Designing a small binder for POC1B

An arginine sits at the start of an exposed strand in POC1 centriolar protein homolog B (POC1B), offering a partner a positive charge, a long side chain to lean on and a backbone to pair with. Our starting design, a 90-residue minibinder, uses all three. The target sequence comes from an amniote and may be only one domain of the protein.

The target: MEDPVLERYFKGHKAAITSVDFSPNGKQLATASWDTFLMLWNFKPQARAYRYVGHKDVVTSVQFSPHGNLLASASRDRTVRLWIPDK

The starting binder: SFRFKFSIPARSEEERARLADEVLAKVMRGALEEAAREGRLKPYEVKAKESVTPDGNLEIELELDLDAEFMKAFLSSYFPDIRFLESRRQ

In silico complex, binder last:
Amino acid sequence: MEDPVLERYFKGHKAAITSVDFSPNGKQLATASWDTFLMLWNFKPQARAYRYVGHKDVVTSVQFSPHGNLLASASRDRTVRLWIPDK
Amino acid sequence: SFRFKFSIPARSEEERARLADEVLAKVMRGALEEAAREGRLKPYEVKAKESVTPDGNLEIELELDLDAEFMKAFLSSYFPDIRFLESRRQ
Repeated sequence: MEDPVLERYFKGHKAAITSVDFSPNGKQLATASWDTFLMLWNFKPQARAYRYVGHKDVVTSVQFSPHGNLLASASRDRTVRLWIPDK
Repeated sequence: SFRFKFSIPARSEEERARLADEVLAKVMRGALEEAAREGRLKPYEVKAKESVTPDGNLEIELELDLDAEFMKAFLSSYFPDIRFLESRRQ
């Protein structure tokens, strides 16, 4: 099955995106990928994107907490991680 | 931290792999909900060890720093055939 690869929409991942989630305030987007990274994108012009390194295999899921103060991810490396998202 | 083990019935290797991904996704959600309720502001990790029972079912042992009873109840709501094998408290 060919999938519409989100990586062309979000230049920073080197492989297909598996999961996305918007921050509760709508100002940020979190993405997970086969490239083992999470990315955090800001919807302001010229805003920095952040890359989260730590997973050792495909990141399959990503989700913000209800207030947006935490970001969670699940990976084929058999871990779940909680991160503090950058602004 | 707590460690507990459980199994979930699986009929094939393909179903077992799918269930493993689904279990971790739900563990992620449960961990996030518990952390948010507690106001946790520190990075956190849940570790899973996956194996196969002699009957071919999915077996997982979780190591987590959350209320294990909360996580067990949370997982039971999504996997009604889950069987908990052993649990340990702090």

That arginine is R78. The binder's second strand pairs with the target's backbone from R78 to L82, while its first helix lies across the neighboring sheet. In what follows, residues numbered 60 and up are the target's, and those numbered 50 or below are the binder's.

Every structure and outcome here is a computer prediction, and none is a measurement. Each mutant is made from the working design, meaning the best so far, and compared with it.

What does L24F/L32A do to the helix? L24 rests against R78, and L32 covers Q63, F64, S65 and A72. The mutant scores far below the starting design, with no reliable bound structure. Phenylalanine may crowd its site, or alanine may leave a hollow, but the pair cannot tell us which.

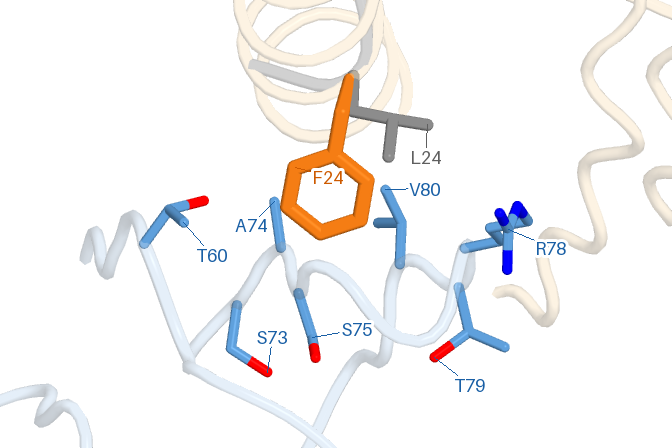
L24F overlaid on the earlier design's pose near target R78 and V80, with the old side chain gray, the new one orange and target residues blue. Here and below, any dashes link polar atoms that lie close in one sampled model; the text follows the consensus of the predictions, so the two can differ.

How does the interface take the lysines of M28K/E45K? M28 reaches across S61, V62, A72, S73, A74 and V80, while E45 lies against T79 and forms a salt bridge with R81. The pair is predicted to be strongly deleterious, and no convincing complex emerges. One lysine would bury a charge and the other would face an arginine, so either could be responsible.

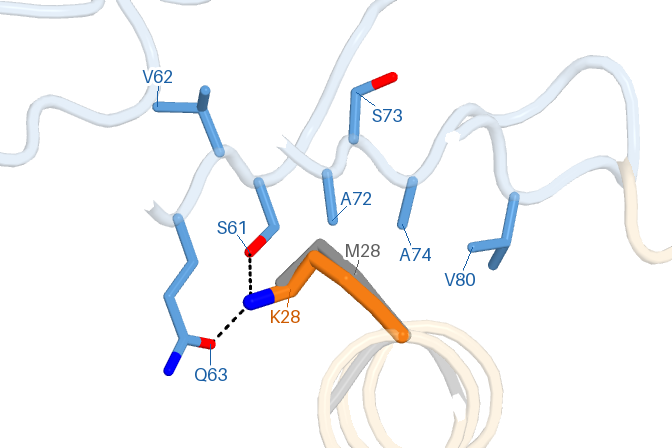
M28K beside target S61, V62, A72, A74 and V80.

What about L32P/A36M, further along the helix? L32 sits on the patch around F64, and A36 touches P66 in a target loop. This mutant is far inferior by the score, and its placement is uncertain. Proline lacks the amide hydrogen a helix needs, making it the natural suspect, though the methionine is not tested separately.

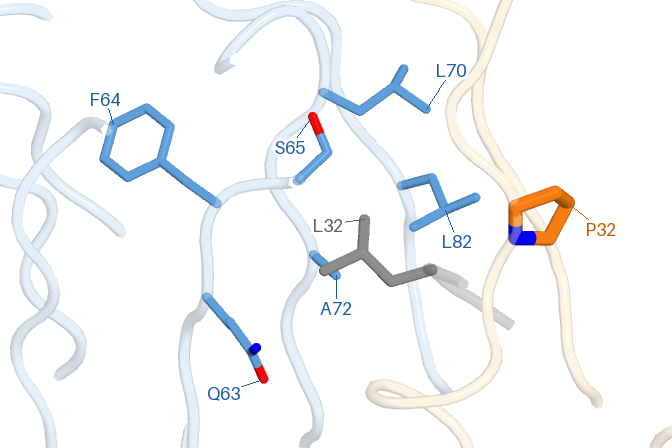
L32P overlaid on the earlier design's pose, near target Q63, F64, S65 and A72.

What does M28K do by itself? It replaces the methionine spanning the sheet from S61 to V80, this time with E45 intact. The change is expected to reduce affinity sharply, again without a dependable pose. Lysine alone is thus enough, probably because its charge would be shut away from water with no acidic partner.

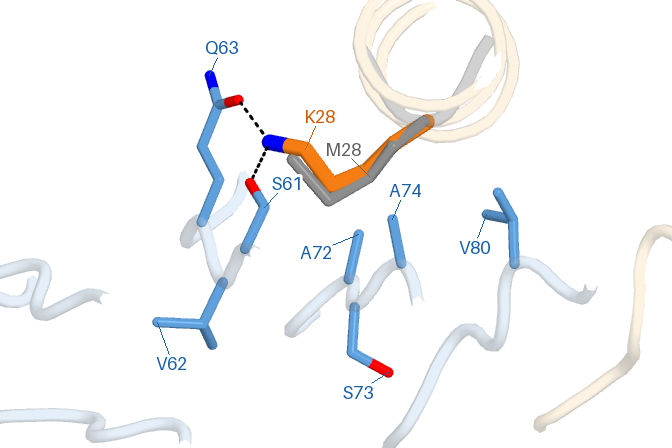
M28K among target S61, A72, S73, A74 and V80.

How do the rings of A36F/Y44H fare? A36 touches P66, while Y44 lies on L82 and shares a backbone hydrogen bond with it. The mutant scores below the working design. F36 reaches H67 as well as P66, and H44 keeps both kinds of contact with L82, so the contacts leave the decline unexplained.

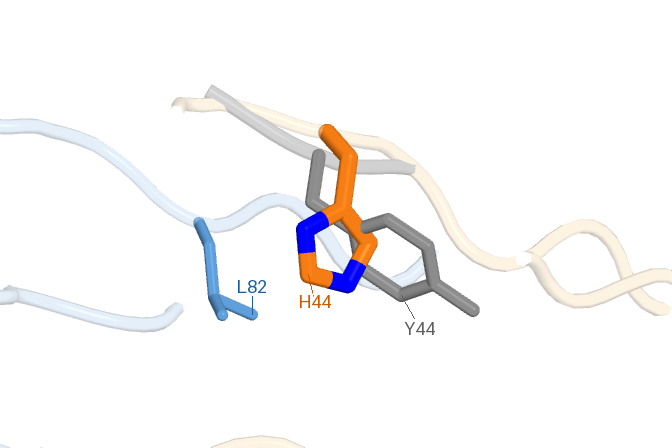
Y44H next to target L82.

What follows when A31F/A35Q enlarges a pair of helix alanines? A31 only grazes L82, and A35 grazes L70 and L82. The changes are predicted to destabilize the complex severely, and the binder finds no well-defined position. A light contact need not mean spare room: one or both alanines may be what lets the helix lie close.

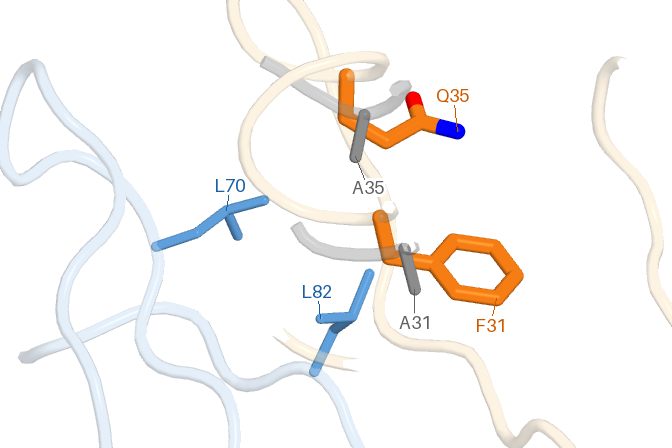
A31F and A35Q with target L70 and L82.

Where does L41H/K47Q take us? L41, in the loop after the helix, rests on N69, and K47 on the strand just brushes R78. The mutant scores above the starting design and becomes the working design. H41 lightly touches L70 and I84, and Q47 lightly touches R78 and T79. Removing a positive charge beside an arginine may help, as may a more polar loop, but neither change can claim the credit alone.

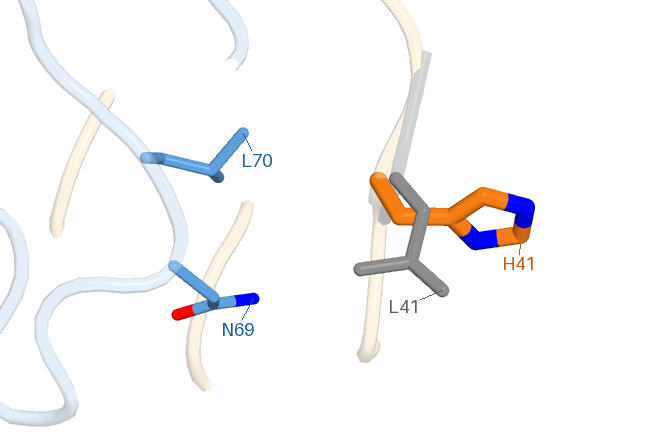
L41H near target N69 and L70.

How does the strand respond to E45D/V46T? E45 contacts T79 and pairs with the charge of R81, while V46 packs against V80 and bonds to its backbone. The result is far inferior by the score. The salt bridge and backbone bond survive, but the shorter D45 loses T79 and the more polar T46 no longer packs on V80. This suggests that side-chain packing matters here on top of strand pairing.

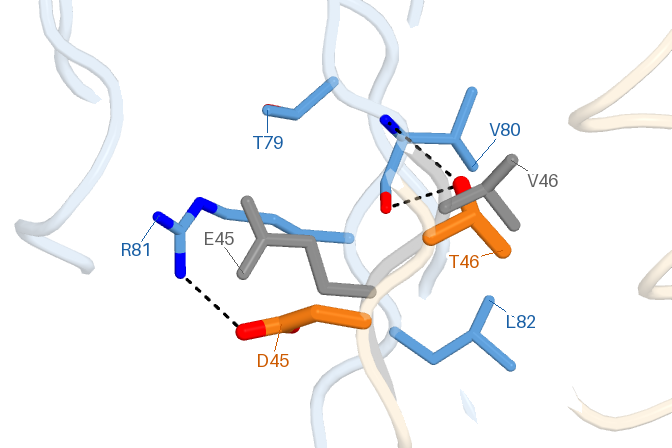
E45D and V46T along target T79, V80, R81 and L82.

What happens if M28A shortens the methionine that stretches from S61 to V80? The change is predicted to be beneficial and joins the working design. A28 touches only V80, but contacts appear elsewhere along the helix: D21 meets T60, the backbone of A25 hydrogen-bonds to Q63, and A31 settles onto L82. The likely reading is that methionine, for all its contacts, props the helix away from the sheet.

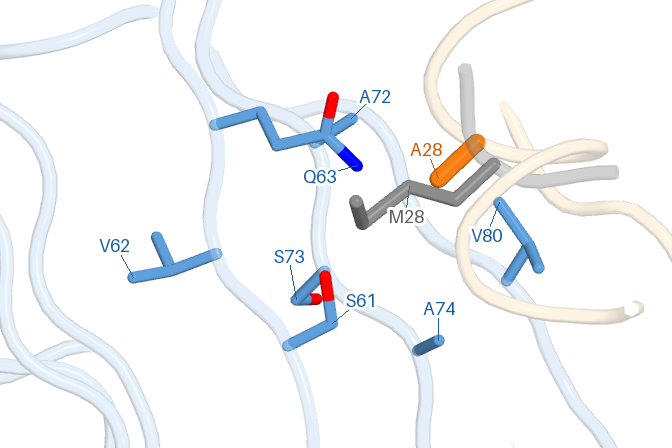
M28A facing target S61, A72, A74 and V80.

What comes of A20L/Y44G, which adds bulk to the helix and takes it from the strand? A20 has no lasting target contact, and Y44 meets L82 through both ring and backbone. The pair is expected to enhance affinity, so both changes are carried forward. L20 skims R78, and G44 keeps the backbone bond to L82. A48 now packs against R78, while D21 leaves T60. The binder may be seated a little differently, though these shifts do not reveal which change is responsible.

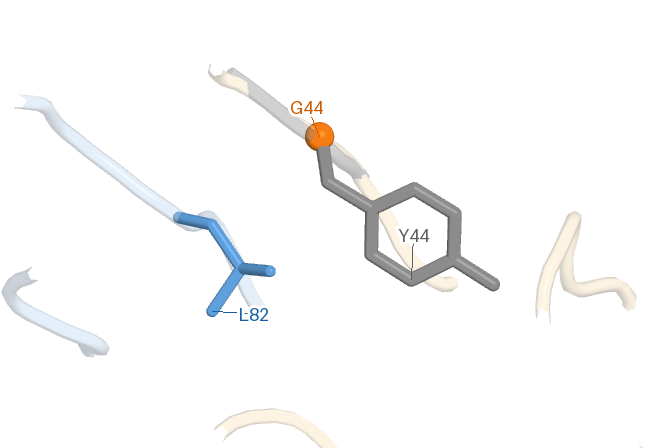
Y44G beside target L82.

What is the effect of L32Y/P43V? L32 now contacts L70 and L82 as well as Q63, F64, S65 and A72, and the loop residue P43 rests on I84. The mutant falls far below the working design in score, with no trustworthy pose. Tyrosine may be too large for so enclosed a site, and losing proline could also loosen the loop.

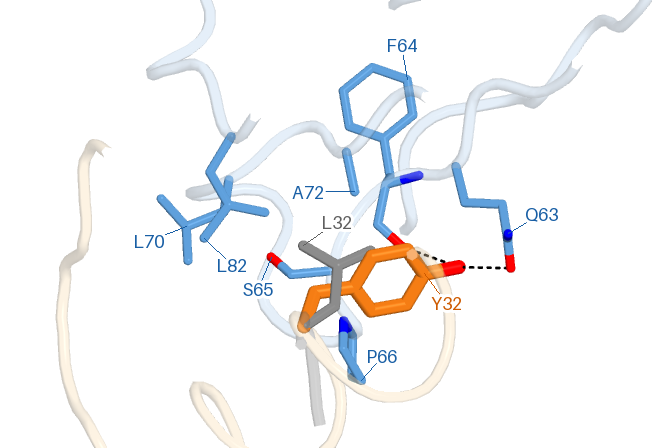
L32Y amid target Q63, F64, S65, L70, A72 and L82.

How does H41I/A48Q compare? In the current model H41 lies against N69, and A48 both packs on R78 and bonds to its backbone. The pair is predicted to be strongly deleterious. Yet I41 and Q48 keep those same contacts, which therefore offer no explanation.

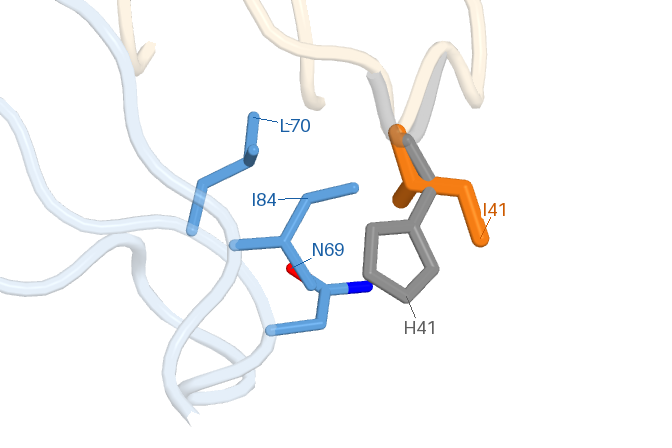
H41I with target N69, L70 and I84.

What does G44M do, giving a side chain to a residue that meets L82 only through its backbone? It is predicted to be neutral, and glycine stays. M44 keeps the hydrogen bond and adds packing on L82. Apparently the backbone does the useful work here, and covering L82 from this position adds little.

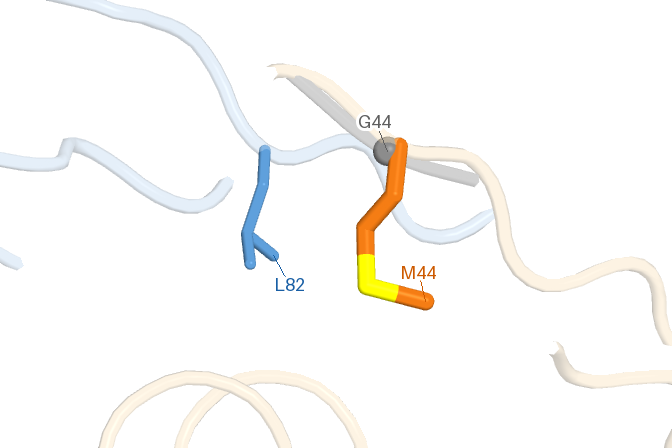
G44M alongside target L82.

What about the tryptophans of L24W/A48W? L24 now packs on V80, and A48 sits against R78 as part of the paired strand. This mutant is expected to reduce affinity greatly, and no credible complex forms. Both positions lie close to the target's strand, where one or both large rings probably fail to fit.

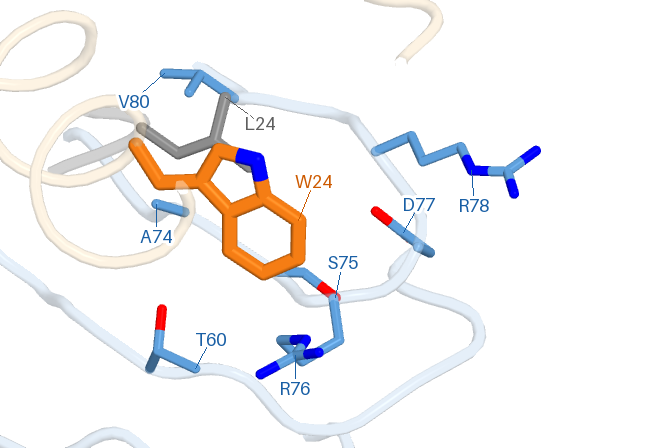
L24W near target A74, S75, R78 and V80.

Where does A28Q/Q47K land? A28 touches V80, and Q47, which reverts to the original lysine, grazes R78. The mutant is inferior by the score. Q28 hydrogen-bonds to S61 and the backbone of A74 and regains much of methionine's footprint, while K47 brushes R78 and T79. L24 picks up R78, and the backbone of R40 bonds to N69, but A25 loses Q63, A31 loses L82 and L32 loses L70. That fits the idea that a long residue at 28 lifts the helix, although the returning lysine may share the blame.

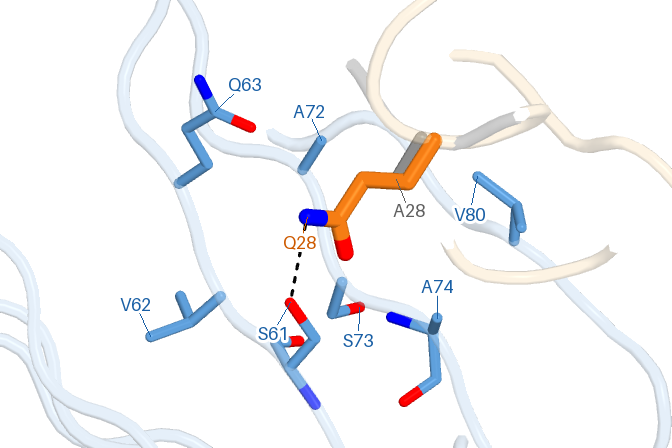
A28Q with target S61, A72, S73, A74 and V80.

What results from D21R/G44W? D21 forms a salt bridge with R76, and G44 has its backbone bond to L82. The mutant scores about level with the working design and is not adopted. R21 trades the salt bridge for contact with T60, and W44 covers V80 and L82 with the backbone bond intact. L24 gains R78 and Q47 gains T79 and the backbone of D77, while A28 slips off V80 and A48 loses its packing on R78. Either the salt bridge is dispensable or the gains offset its loss.

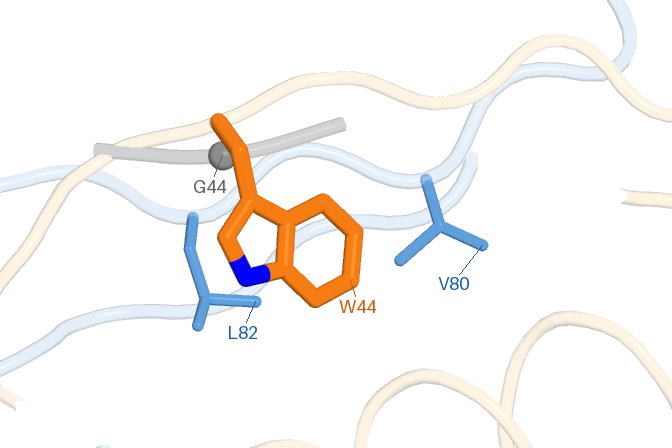
G44W next to target V80 and L82.

How does L20F/Q47M play out, given that both old residues only skim R78? It is predicted to leave the stability of the complex about the same, so the working design stands. F20 and L24 now pack on R78, and M47 grazes R78 and T79. However, A48 loses its packing on R78 and E45 its salt bridge to R81, so gains and losses may cancel.

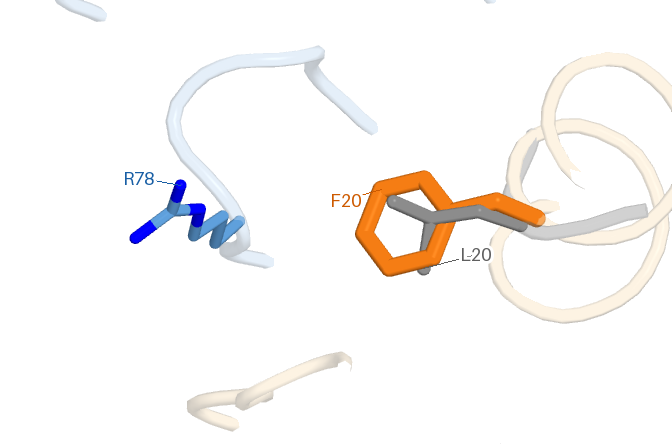
L20F beside target R78.

What does L32F do alone, in the site lined by Q63, F64, S65, L70, A72 and L82? It is predicted to destabilize the complex badly, leaving no reliable pose. Phenylalanine is hydrophobic too, so size and shape are the likely problem. The mutants carrying alanine, proline or tyrosine here are consistent with a close fit to leucine, though each has another change as well.

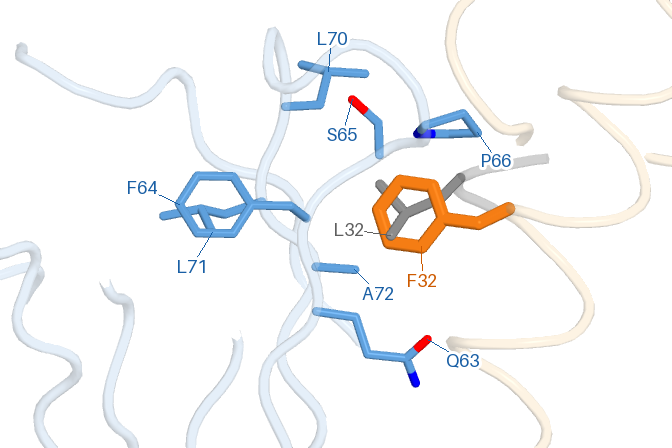
L32F surrounded by target Q63, F64, S65, L70 and A72.

And what of L20F/P43G? L20 brushes R78, and P43 rests on I84. The pair is predicted to be neutral and is not kept. F20 and L24 again pack on R78 as A48 ceases to, while G43 only grazes L82 and I84. Proline seems replaceable, at least in this combination, which points to tyrosine as the likelier culprit in L32Y/P43V.

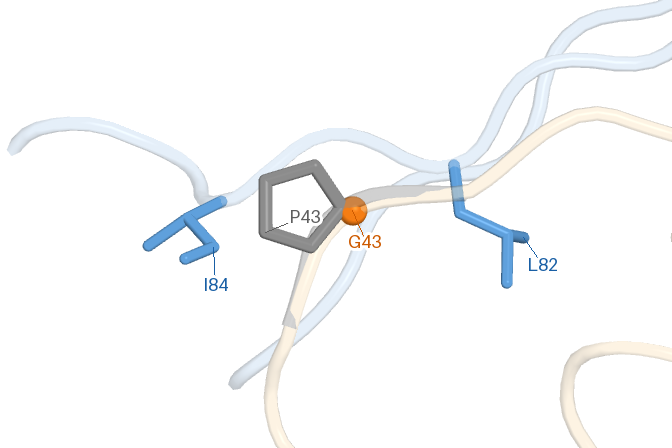
P43G near target L82 and I84.

The best design overall is A20L/M28A/L41H/Y44G/K47Q. It scores far above the start, and its interface is predicted with confidence.

Its sequence: SFRFKFSIPARSEEERARLLDEVLAKVARGALEEAAREGRHKPGEVQAKESVTPDGNLEIELELDLDAEFMKAFLSSYFPDIRFLESRRQ

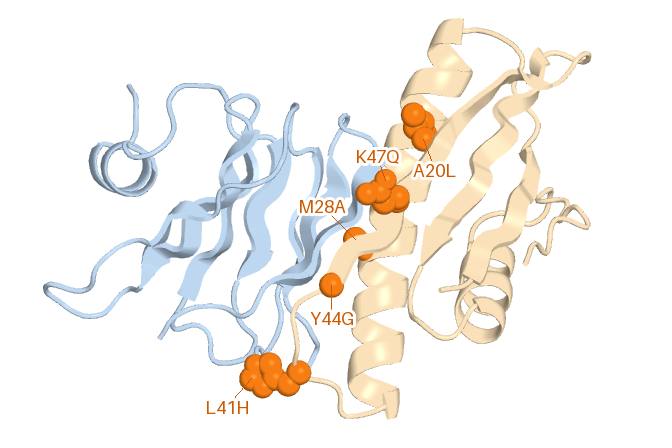
The whole final complex, with the target pale blue, the binder pale orange and side chains that differ from the start shown as orange spheres.

So what does this target want? The predictions favor a strand whose backbone pairs with L82, V80 and R78 through binder positions 44, 46 and 48. The side chain at 44 can range from glycine to methionine, and perhaps tryptophan. The best design keeps valine at 46, alanine at 48, and glutamates at 45 and 50 facing R81 and R78, with an uncharged residue at 47 and histidine at 41. Most of these preferences rest on paired changes, and E50 is never varied.

The predictions also favor a helix that lies close to the sheet. The clearest evidence is for alanine at 28, over V80, and leucine at 32, in the site between F64 and L82. Leucine at 24, valine at 27 and alanines at 31, 35 and 36 complete that face, while positions 20, 21 and 43 look more forgiving. Avoid lysine or other long side chains at 28 and aromatic rings at 32, and be wary of proline in the helix, added bulk at 24, 31, 35 or 48, and weaker packing at 45 and 46.